# Shaping an antibody against a DUF7344 protein

The target, a DUF7344 domain-containing protein from Natrialbaceae: MSNVPSESSKNGSDTVDTALEALSHVHRFQLLQSLCEEDPQEAVIASVTDSVERGRDVKSVQIELYHLHLPKLEEAGFIEWEREHDQVSKGPNFDTIEKLLERLSEGRNRELLFN

The starting antibody Fv: VH: EVQLLESGGGLVQPGGSLRLSCAASGFDIRKSRGMWVRQAPGKGLEWVSGISAYGIKIVYADSVKGRFTISRDNSKNTLYLQMNSLRAEDTAVYYCAYLKRDEKTGGYGYIWGQGTMVTVSS VL: DIQMTQSPSTLSASVGDRVTITCRASQSVYSVLAWYQQKPGKAPKLLIYKASNLLSGVPSRFSGSGSGTEFTLTISSLQPDDFATYYCQQYKLPSTFGQGTKVEIK

Backbone model:
Amino acid sequence: MSNVPSESSKNGSDTVDTALEALSHVHRFQLLQSLCEEDPQEAVIASVTDSVERGRDVKSVQIELYHLHLPKLEEAGFIEWEREHDQVSKGPNFDTIEKLLERLSEGRNRELLFN
Amino acid sequence: EVQLLESGGGLVQPGGSLRLSCAASGFDIRKSRGMWVRQAPGKGLEWVSGISAYGIKIVYADSVKGRFTISRDNSKNTLYLQMNSLRAEDTAVYYCAYLKRDEKTGGYGYIWGQGTMVTVSS
Amino acid sequence: DIQMTQSPSTLSASVGDRVTITCRASQSVYSVLAWYQQKPGKAPKLLIYKASNLLSGVPSRFSGSGSGTEFTLTISSLQPDDFATYYCQQYKLPSTFGQGTKVEIK
């Protein structure tokens, strides 16, 4: 019996739409892709990209991360956020993210979209 | 036991091509970040190319961009480096490496193969 | 790309010496930095990940410190097995290595 409500009784298109929205921002995308590689991680390290850091105000990026992106991903169940150690890990709905990332990699120029 | 085995190196003339292989055993490369690193004789380590989990991000060093192609075959659990238009300065030992979890600490670090030698000379 | 600059390039030391190697990044890499040891004819061996965390099995005389743009590898009391070349690496993609520091017998 699942302890996580990943029930098909929820609207399936809502779950996919929520995952697509989660992946639609560069910092959320990078964080979620990074968790595929290392789990758990510090939230800032998981979300950084070279292009963002080279031309952007690091503090404003961190403010958005903590006030917008992490709460959004946590509420959707894509991450679990341990505030005491500032760590993120895969949440109960993360499998949907992995499936979408795998499909995006097929015959695709992801590099052109977010680099 | 986790292992990475490179193959496909050898002697080739300038302008030639080689395909390097890195066969992985003991773990699934699909979920891991991989890279190729080279080292010219008597020189330091030079990162060549990398591929993220699920192949979403593929990046090349400027010195090889347009000539080298990283790829993988998940069914064979193998990473590849296709090297075209080879030059003398591409002469090096080529290593593959994958980011793996350290069971004891729970942290992550790269595991490395033993390398395969590529010599580009006339 | 982020450039990594190591100093010194070569270091002569005796057994028992405290050895310090520095690595500077052209822009912040946070703590996404690794240190490697390499002996001739061998693949690099990871010592430290995330700037300061020792890999299991690495002797405690090795330590790492720093964050952002400046990092240090320290060997508190050099042993015969420690004569080697050391590299730093920032390991986000695209990754870069420092040019190396060769530690030689004085």

The site is mostly helical, mixing hydrophobic residues (Phe29, Val44, Ile45, Val48, Leu101) with acidic ones (Glu37, Glu38, Glu98, Glu102). Antibody residues are marked HC (heavy chain) or LC (light chain) and numbered sequentially along each chain; unmarked residues belong to the target. All structures and substitution effects here are computed, not measured.

## Design 1

What happens on changing HC tyrosine 54 to arginine, HC isoleucine 56 to valine and LC tyrosine 30 to asparagine? HC Tyr54 rests against Cys36 and Glu102 and hydrogen-bonds to Glu98. HC Ile56 touches Phe29, Leu101 and Ser105, while LC Tyr30 covers Val44 and Val48.

This design is predicted to bind far worse than the start, with no reliable placement on the target. Lost hydrophobic packing is a plausible cause.

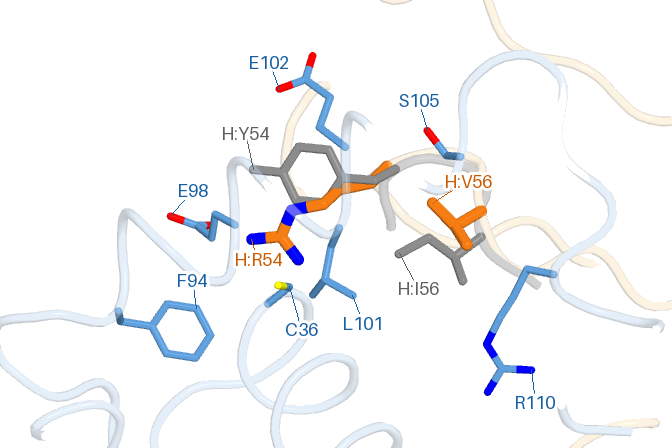
HC Arg54 and HC Val56 overlaid on the earlier pose near Cys36 and Leu101, with old side chains gray, new ones orange and target residues blue. These views use one predicted model apiece and draw its polar contacts as dashes; the text goes by what most predictions agree on, which may be fewer bonds.

## Design 2

What about HC alanine 53 to phenylalanine, HC tyrosine 54 to aspartate, LC lysine 92 to tyrosine and LC leucine 93 to tyrosine? HC Ala53 hydrogen-bonds through its backbone to Glu37, LC Lys92 bonds to the Ile45 backbone, and LC Leu93 grazes Asp50.

A much weaker binder than the start is expected, and its position is uncertain. Aspartate may be repelled by Glu98 and Glu102.

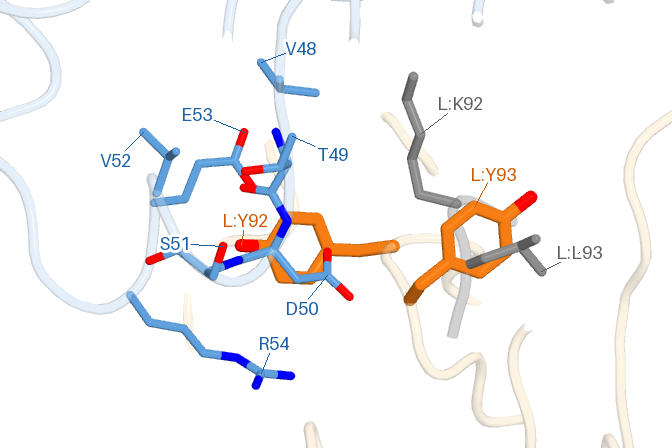
LC Tyr92 and LC Tyr93 overlaid on the earlier pose near Thr49 and Asp50.

## Design 3

How does HC tyrosine 54 to proline fare alongside LC serine 31 to tryptophan? HC Tyr54 also makes a backbone hydrogen bond to Ser105, and LC Ser31 brushes Ile45.

The pair is predicted to destabilize the starting complex severely, leaving no dependable structure. Proline lacks both an aromatic ring and a backbone NH, and either loss could matter.

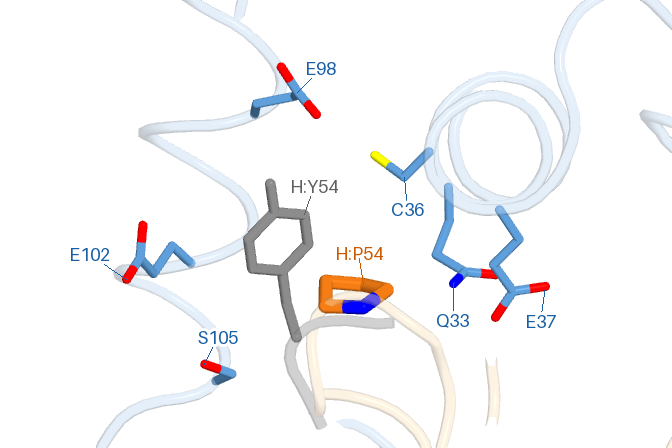
HC Pro54 overlaid on the earlier pose near Cys36 and Ser105.

## Design 4

What follows from HC tyrosine 54 to lysine, beside Glu98 and Glu102, with LC lysine 92 to asparagine, at the Ile45 contact?

By the model, binding is far less likely than for the start, and no clear arrangement emerges. A complementary charge may be a poor replacement for the ring.

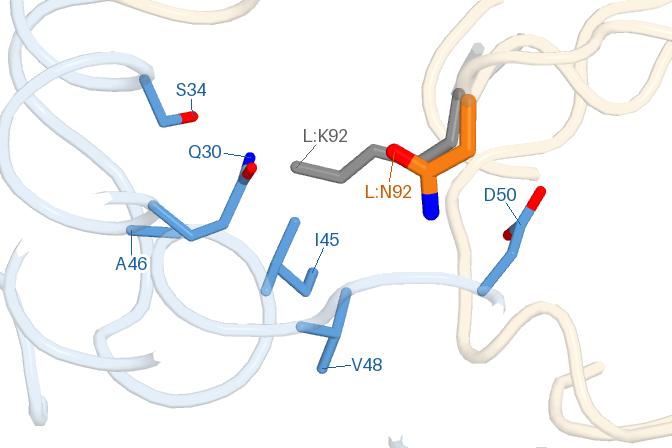
LC Asn92 overlaid on the earlier pose near Ile45 and Val48.

## Design 5

What if HC tyrosine 54 to lysine accompanies HC serine 52 to arginine, LC tyrosine 30 to histidine and LC leucine 93 to phenylalanine? HC Ser52 lightly touches Gln33 and Glu37; the others include contacts with Cys36, Val44 and Asp50.

Predicted binding falls far below the start, with the contacts unresolved. Arginine may crowd the interface, compounding the loss of tyrosine packing.

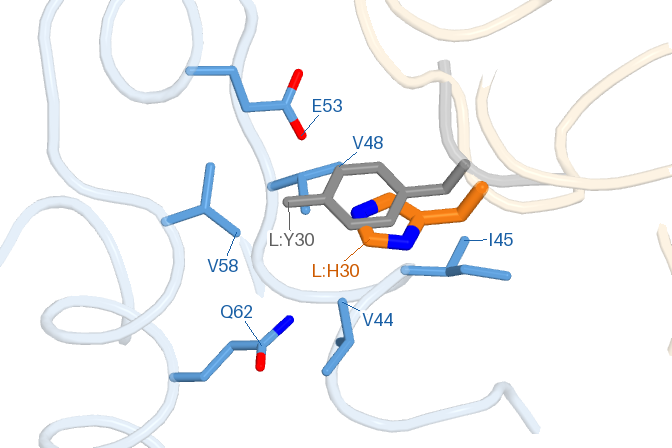
LC His30 overlaid on the earlier pose near Val44 and Val48.

## Design 6

What comes of HC tyrosine 54 to phenylalanine, HC isoleucine 56 to phenylalanine and HC lysine 57 to arginine? The first two cover the patch around Phe29, Cys36 and Leu101, while HC Lys57 has no lasting contact.

This design is predicted to bind better and becomes the best design so far. HC Phe54 loses the tyrosine's hydrogen bonds but reaches Leu101, and HC Phe56 adds Leu104. HC Arg57 stays free. HC Lys31 gains a salt bridge to Glu98, while HC Leu99 loosens from Glu38 and LC Lys92 leaves Ile45. Fuller hydrophobic packing probably outweighs these losses.

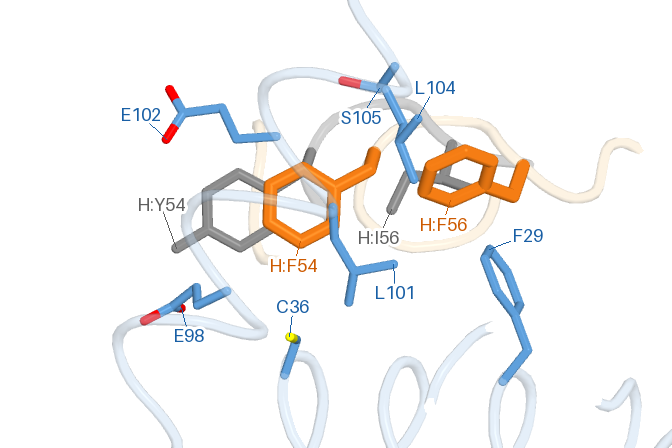
HC Phe54 and HC Phe56 with Phe29, Cys36, Leu101 and Leu104.

## Design 7

Building on design 6, what do HC arginine 30 to serine and LC lysine 92 to asparagine do? HC Arg30 forms a salt bridge with Glu102, and LC Lys92 now only skims Thr49.

Together they are predicted to boost binding, and both are kept. HC Ser30 gives up the bridge, but LC Asn92 hydrogen-bonds to Thr49 and lies against Val52. The antibody shifts, and HC Arg57 pairs with Glu53. The short amide seems to suit this spot, suggesting that design 4 suffered from HC Lys54, although the backgrounds differ.

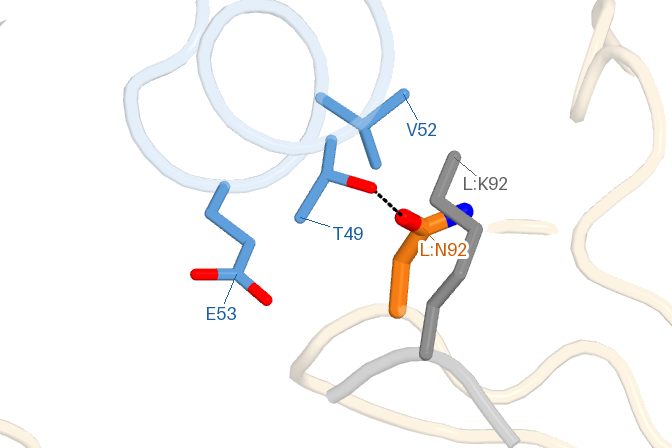
LC Asn92 with Thr49, Val52 and Glu53.

## Design 8

How does design 7 respond to HC lysine 104 to glutamate, HC glycine 107 to tyrosine, HC tyrosine 110 to phenylalanine and LC serine 31 to arginine? Only LC Ser31 touches the target, faintly, at Ile45.

The result is expected to be a stronger binder, and all four substitutions carry forward. LC Arg31 forms a salt bridge with Glu42, while LC Tyr49 and LC Lys50 engage Glu38. Charge pairing likely helps. The new HC residues make no steady contacts, but could act indirectly.

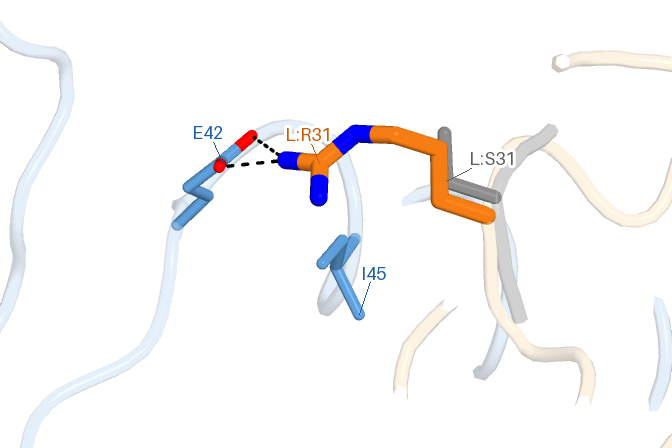
LC Arg31 with Glu42 and Ile45.

## Design 9

What is the effect of HC phenylalanine 54 to glutamine with HC leucine 99 to tyrosine? The ring sits against Cys36, Leu101, Glu102 and Ser105; the leucine grazes Glu37 and Glu38.

The pair is predicted to diminish binding sharply relative to design 8, and gives no trustworthy placement. Polar glutamine probably cannot replace the ring's packing, though the added tyrosine may also interfere.

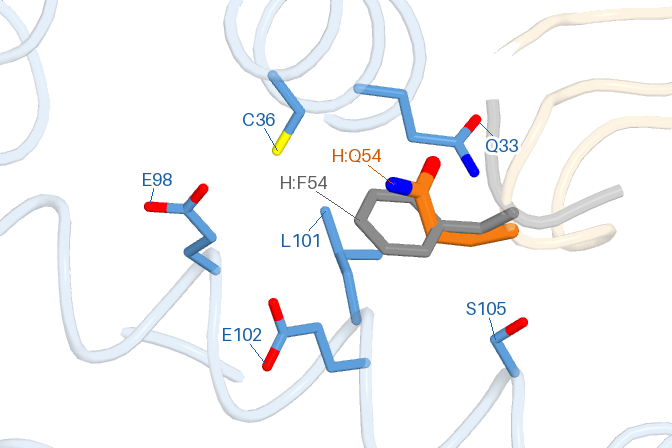
HC Gln54 with Cys36, Leu101 and Glu102.

## Design 10

What about HC serine 52 to leucine, HC glycine 55 to leucine, LC tyrosine 30 to arginine and LC valine 32 to histidine? HC Ser52 brushes Gln33 and Glu37, and HC Gly55 has no steady partner. LC Tyr30 covers Val44, Ile45 and Val48, while LC Val32 skims Ile45 and Thr49.

The model finds this far less likely to bind than design 8 and cannot place it reliably. Arginine may suit the hydrophobic patch poorly, and the leucines may distort their loop.

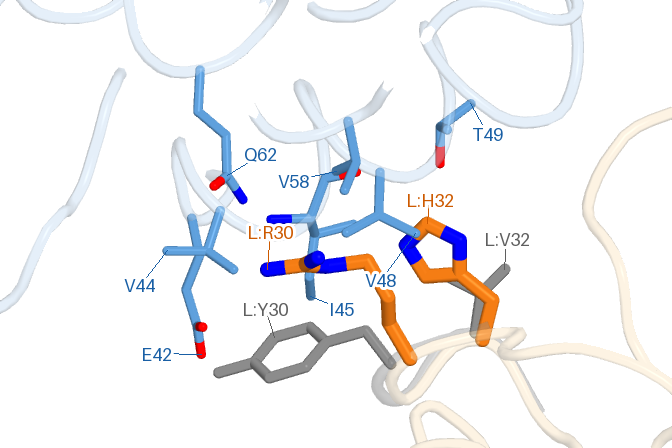
LC Arg30 and LC His32 overlaid on the earlier pose near Val44, Ile45 and Val48.

## Design 11

What follows from HC alanine 53 to methionine, HC phenylalanine 54 to leucine, HC phenylalanine 56 to histidine and LC asparagine 92 to arginine? The alanine adjoins Glu37, both rings touch Leu101, and the asparagine bonds to Thr49.

Much weaker binding than design 8 is expected, with no settled geometry. Leucine and histidine may fill the patch less well, while the longer methionine and arginine may not fit.

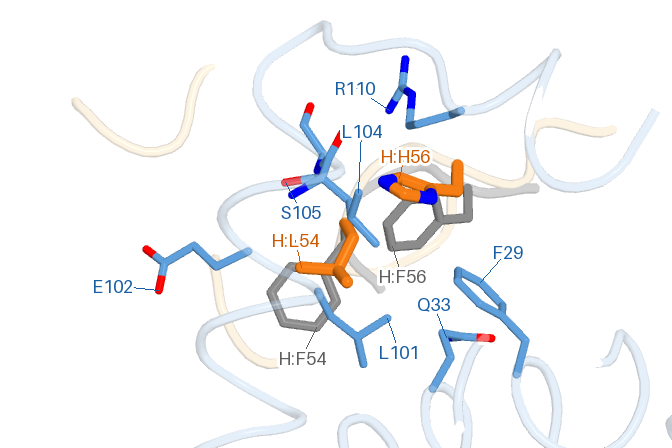
HC Leu54 and HC His56 overlaid on the earlier pose near Phe29 and Leu101.

## Design 12

How do HC arginine 33 to histidine, LC tyrosine 30 to threonine, LC valine 32 to tyrosine and LC asparagine 92 to alanine fare? HC Arg33 forms salt bridges with Glu37 and Glu53, and the LC residues line the stretch from Val44 to Glu53.

They are predicted to destabilize the design 8 complex greatly. The new contacts cannot be trusted, but histidine, shorter and mostly neutral, probably cannot sustain those bridges.

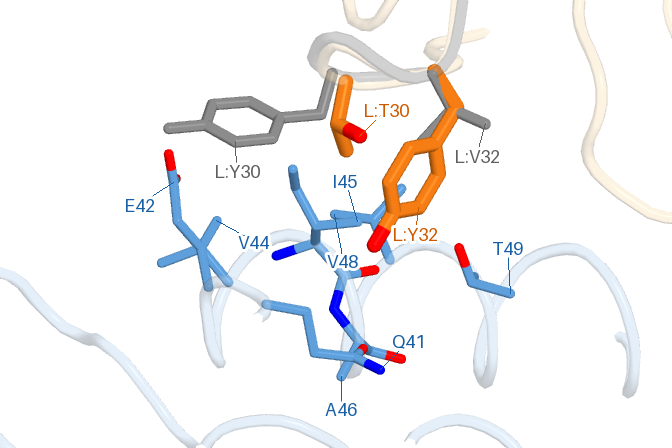
LC Thr30 and LC Tyr32 overlaid on the earlier pose near Val44, Ile45 and Thr49.

## Design 13

What happens with HC arginine 57 to isoleucine, LC tyrosine 30 to phenylalanine and LC tyrosine 49 to proline? These residues hold Glu53, the Val44 patch and Glu38, respectively.

This design is predicted to bind far worse than design 8. HC Ile57 leaves Glu53, LC Pro49 leaves Glu38, and LC Phe30 keeps Val44 and Val48 but not Ile45. HC Arg33 also loses its salt bridges. New contacts with Gln33 apparently cannot compensate for releasing the glutamates.

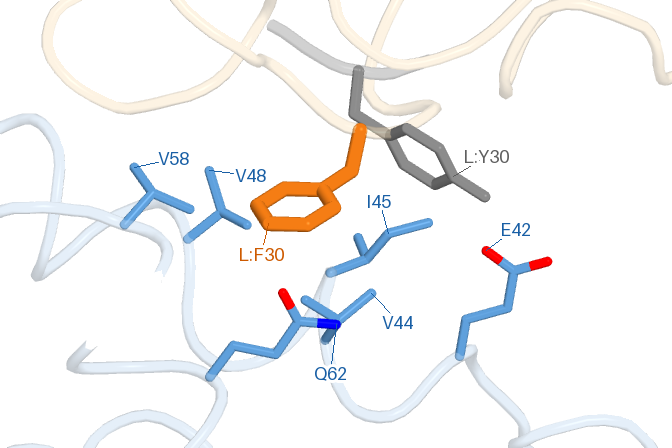
LC Phe30 with Val44, Ile45 and Val48.

## Design 14

What comes of HC glycine 55 to serine, HC arginine 57 to glutamine, LC arginine 31 to serine and LC leucine 55 to glutamine? The arginines pair with Glu53 and Glu42; the others lack steady contacts.

Predicted binding is far weaker than for design 8. HC Gln57 and HC Ser55 only brush the target, LC Ser31 hydrogen-bonds to Glu42, and LC Gln55 stays free. HC Arg33 loses Glu53, and HC Tyr108 loses its bond to Asp39. Removing positive charge from an acidic interface is the likely cost.

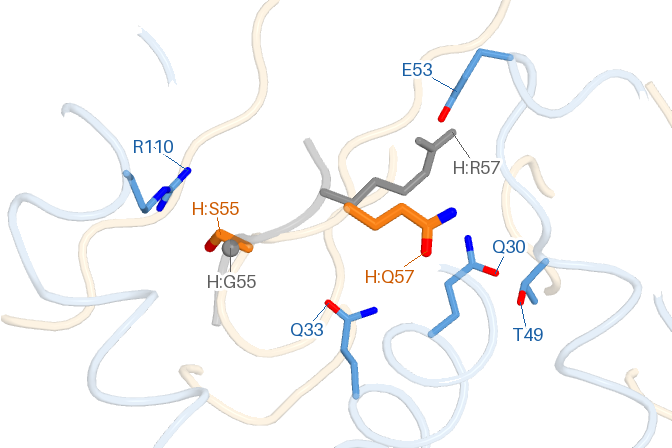
HC Gln57 and HC Ser55 with Gln33, Glu53 and Arg110.

## What this target wants

The best overall is design 8, predicted to bind far better than the start: VH: EVQLLESGGGLVQPGGSLRLSCAASGFDISKSRGMWVRQAPGKGLEWVSGISAFGFRIVYADSVKGRFTISRDNSKNTLYLQMNSLRAEDTAVYYCAYLKRDEETGYYGFIWGQGTMVTVSS VL: DIQMTQSPSTLSASVGDRVTITCRASQSVYRVLAWYQQKPGKAPKLLIYKASNLLSGVPSRFSGSGSGTEFTLTISSLQPDDFATYYCQQYNLPSTFGQGTKVEIK

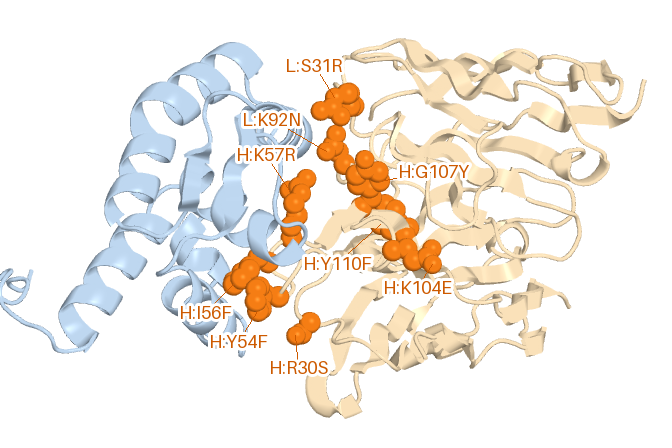
The final complex, with the target pale blue, the antibody pale orange and substituted side chains as orange spheres.

The predictions favor aromatic rings on the hydrophobic patches: HC Phe54 and HC Phe56 around Leu101, and LC Tyr30 over Val44, Ile45 and Val48. Around these, they favor positive charges facing glutamates: HC Lys31 at Glu98, HC Arg33 at Glu37 and Glu53, HC Arg57 at Glu53, LC Arg31 at Glu42 and LC Lys50 at Glu38. Hydrogen bonds from LC Asn92, LC Tyr49, HC Tyr108 and the backbone of small HC Ala53 support the fit.

They disfavor nonaromatic residues at HC 54, bulk at HC 52 or HC 53, replacing LC Tyr30, and removing the arginines that face Glu37, Glu42 and Glu53. Because substitutions always came in groups, each single-position preference remains an inference.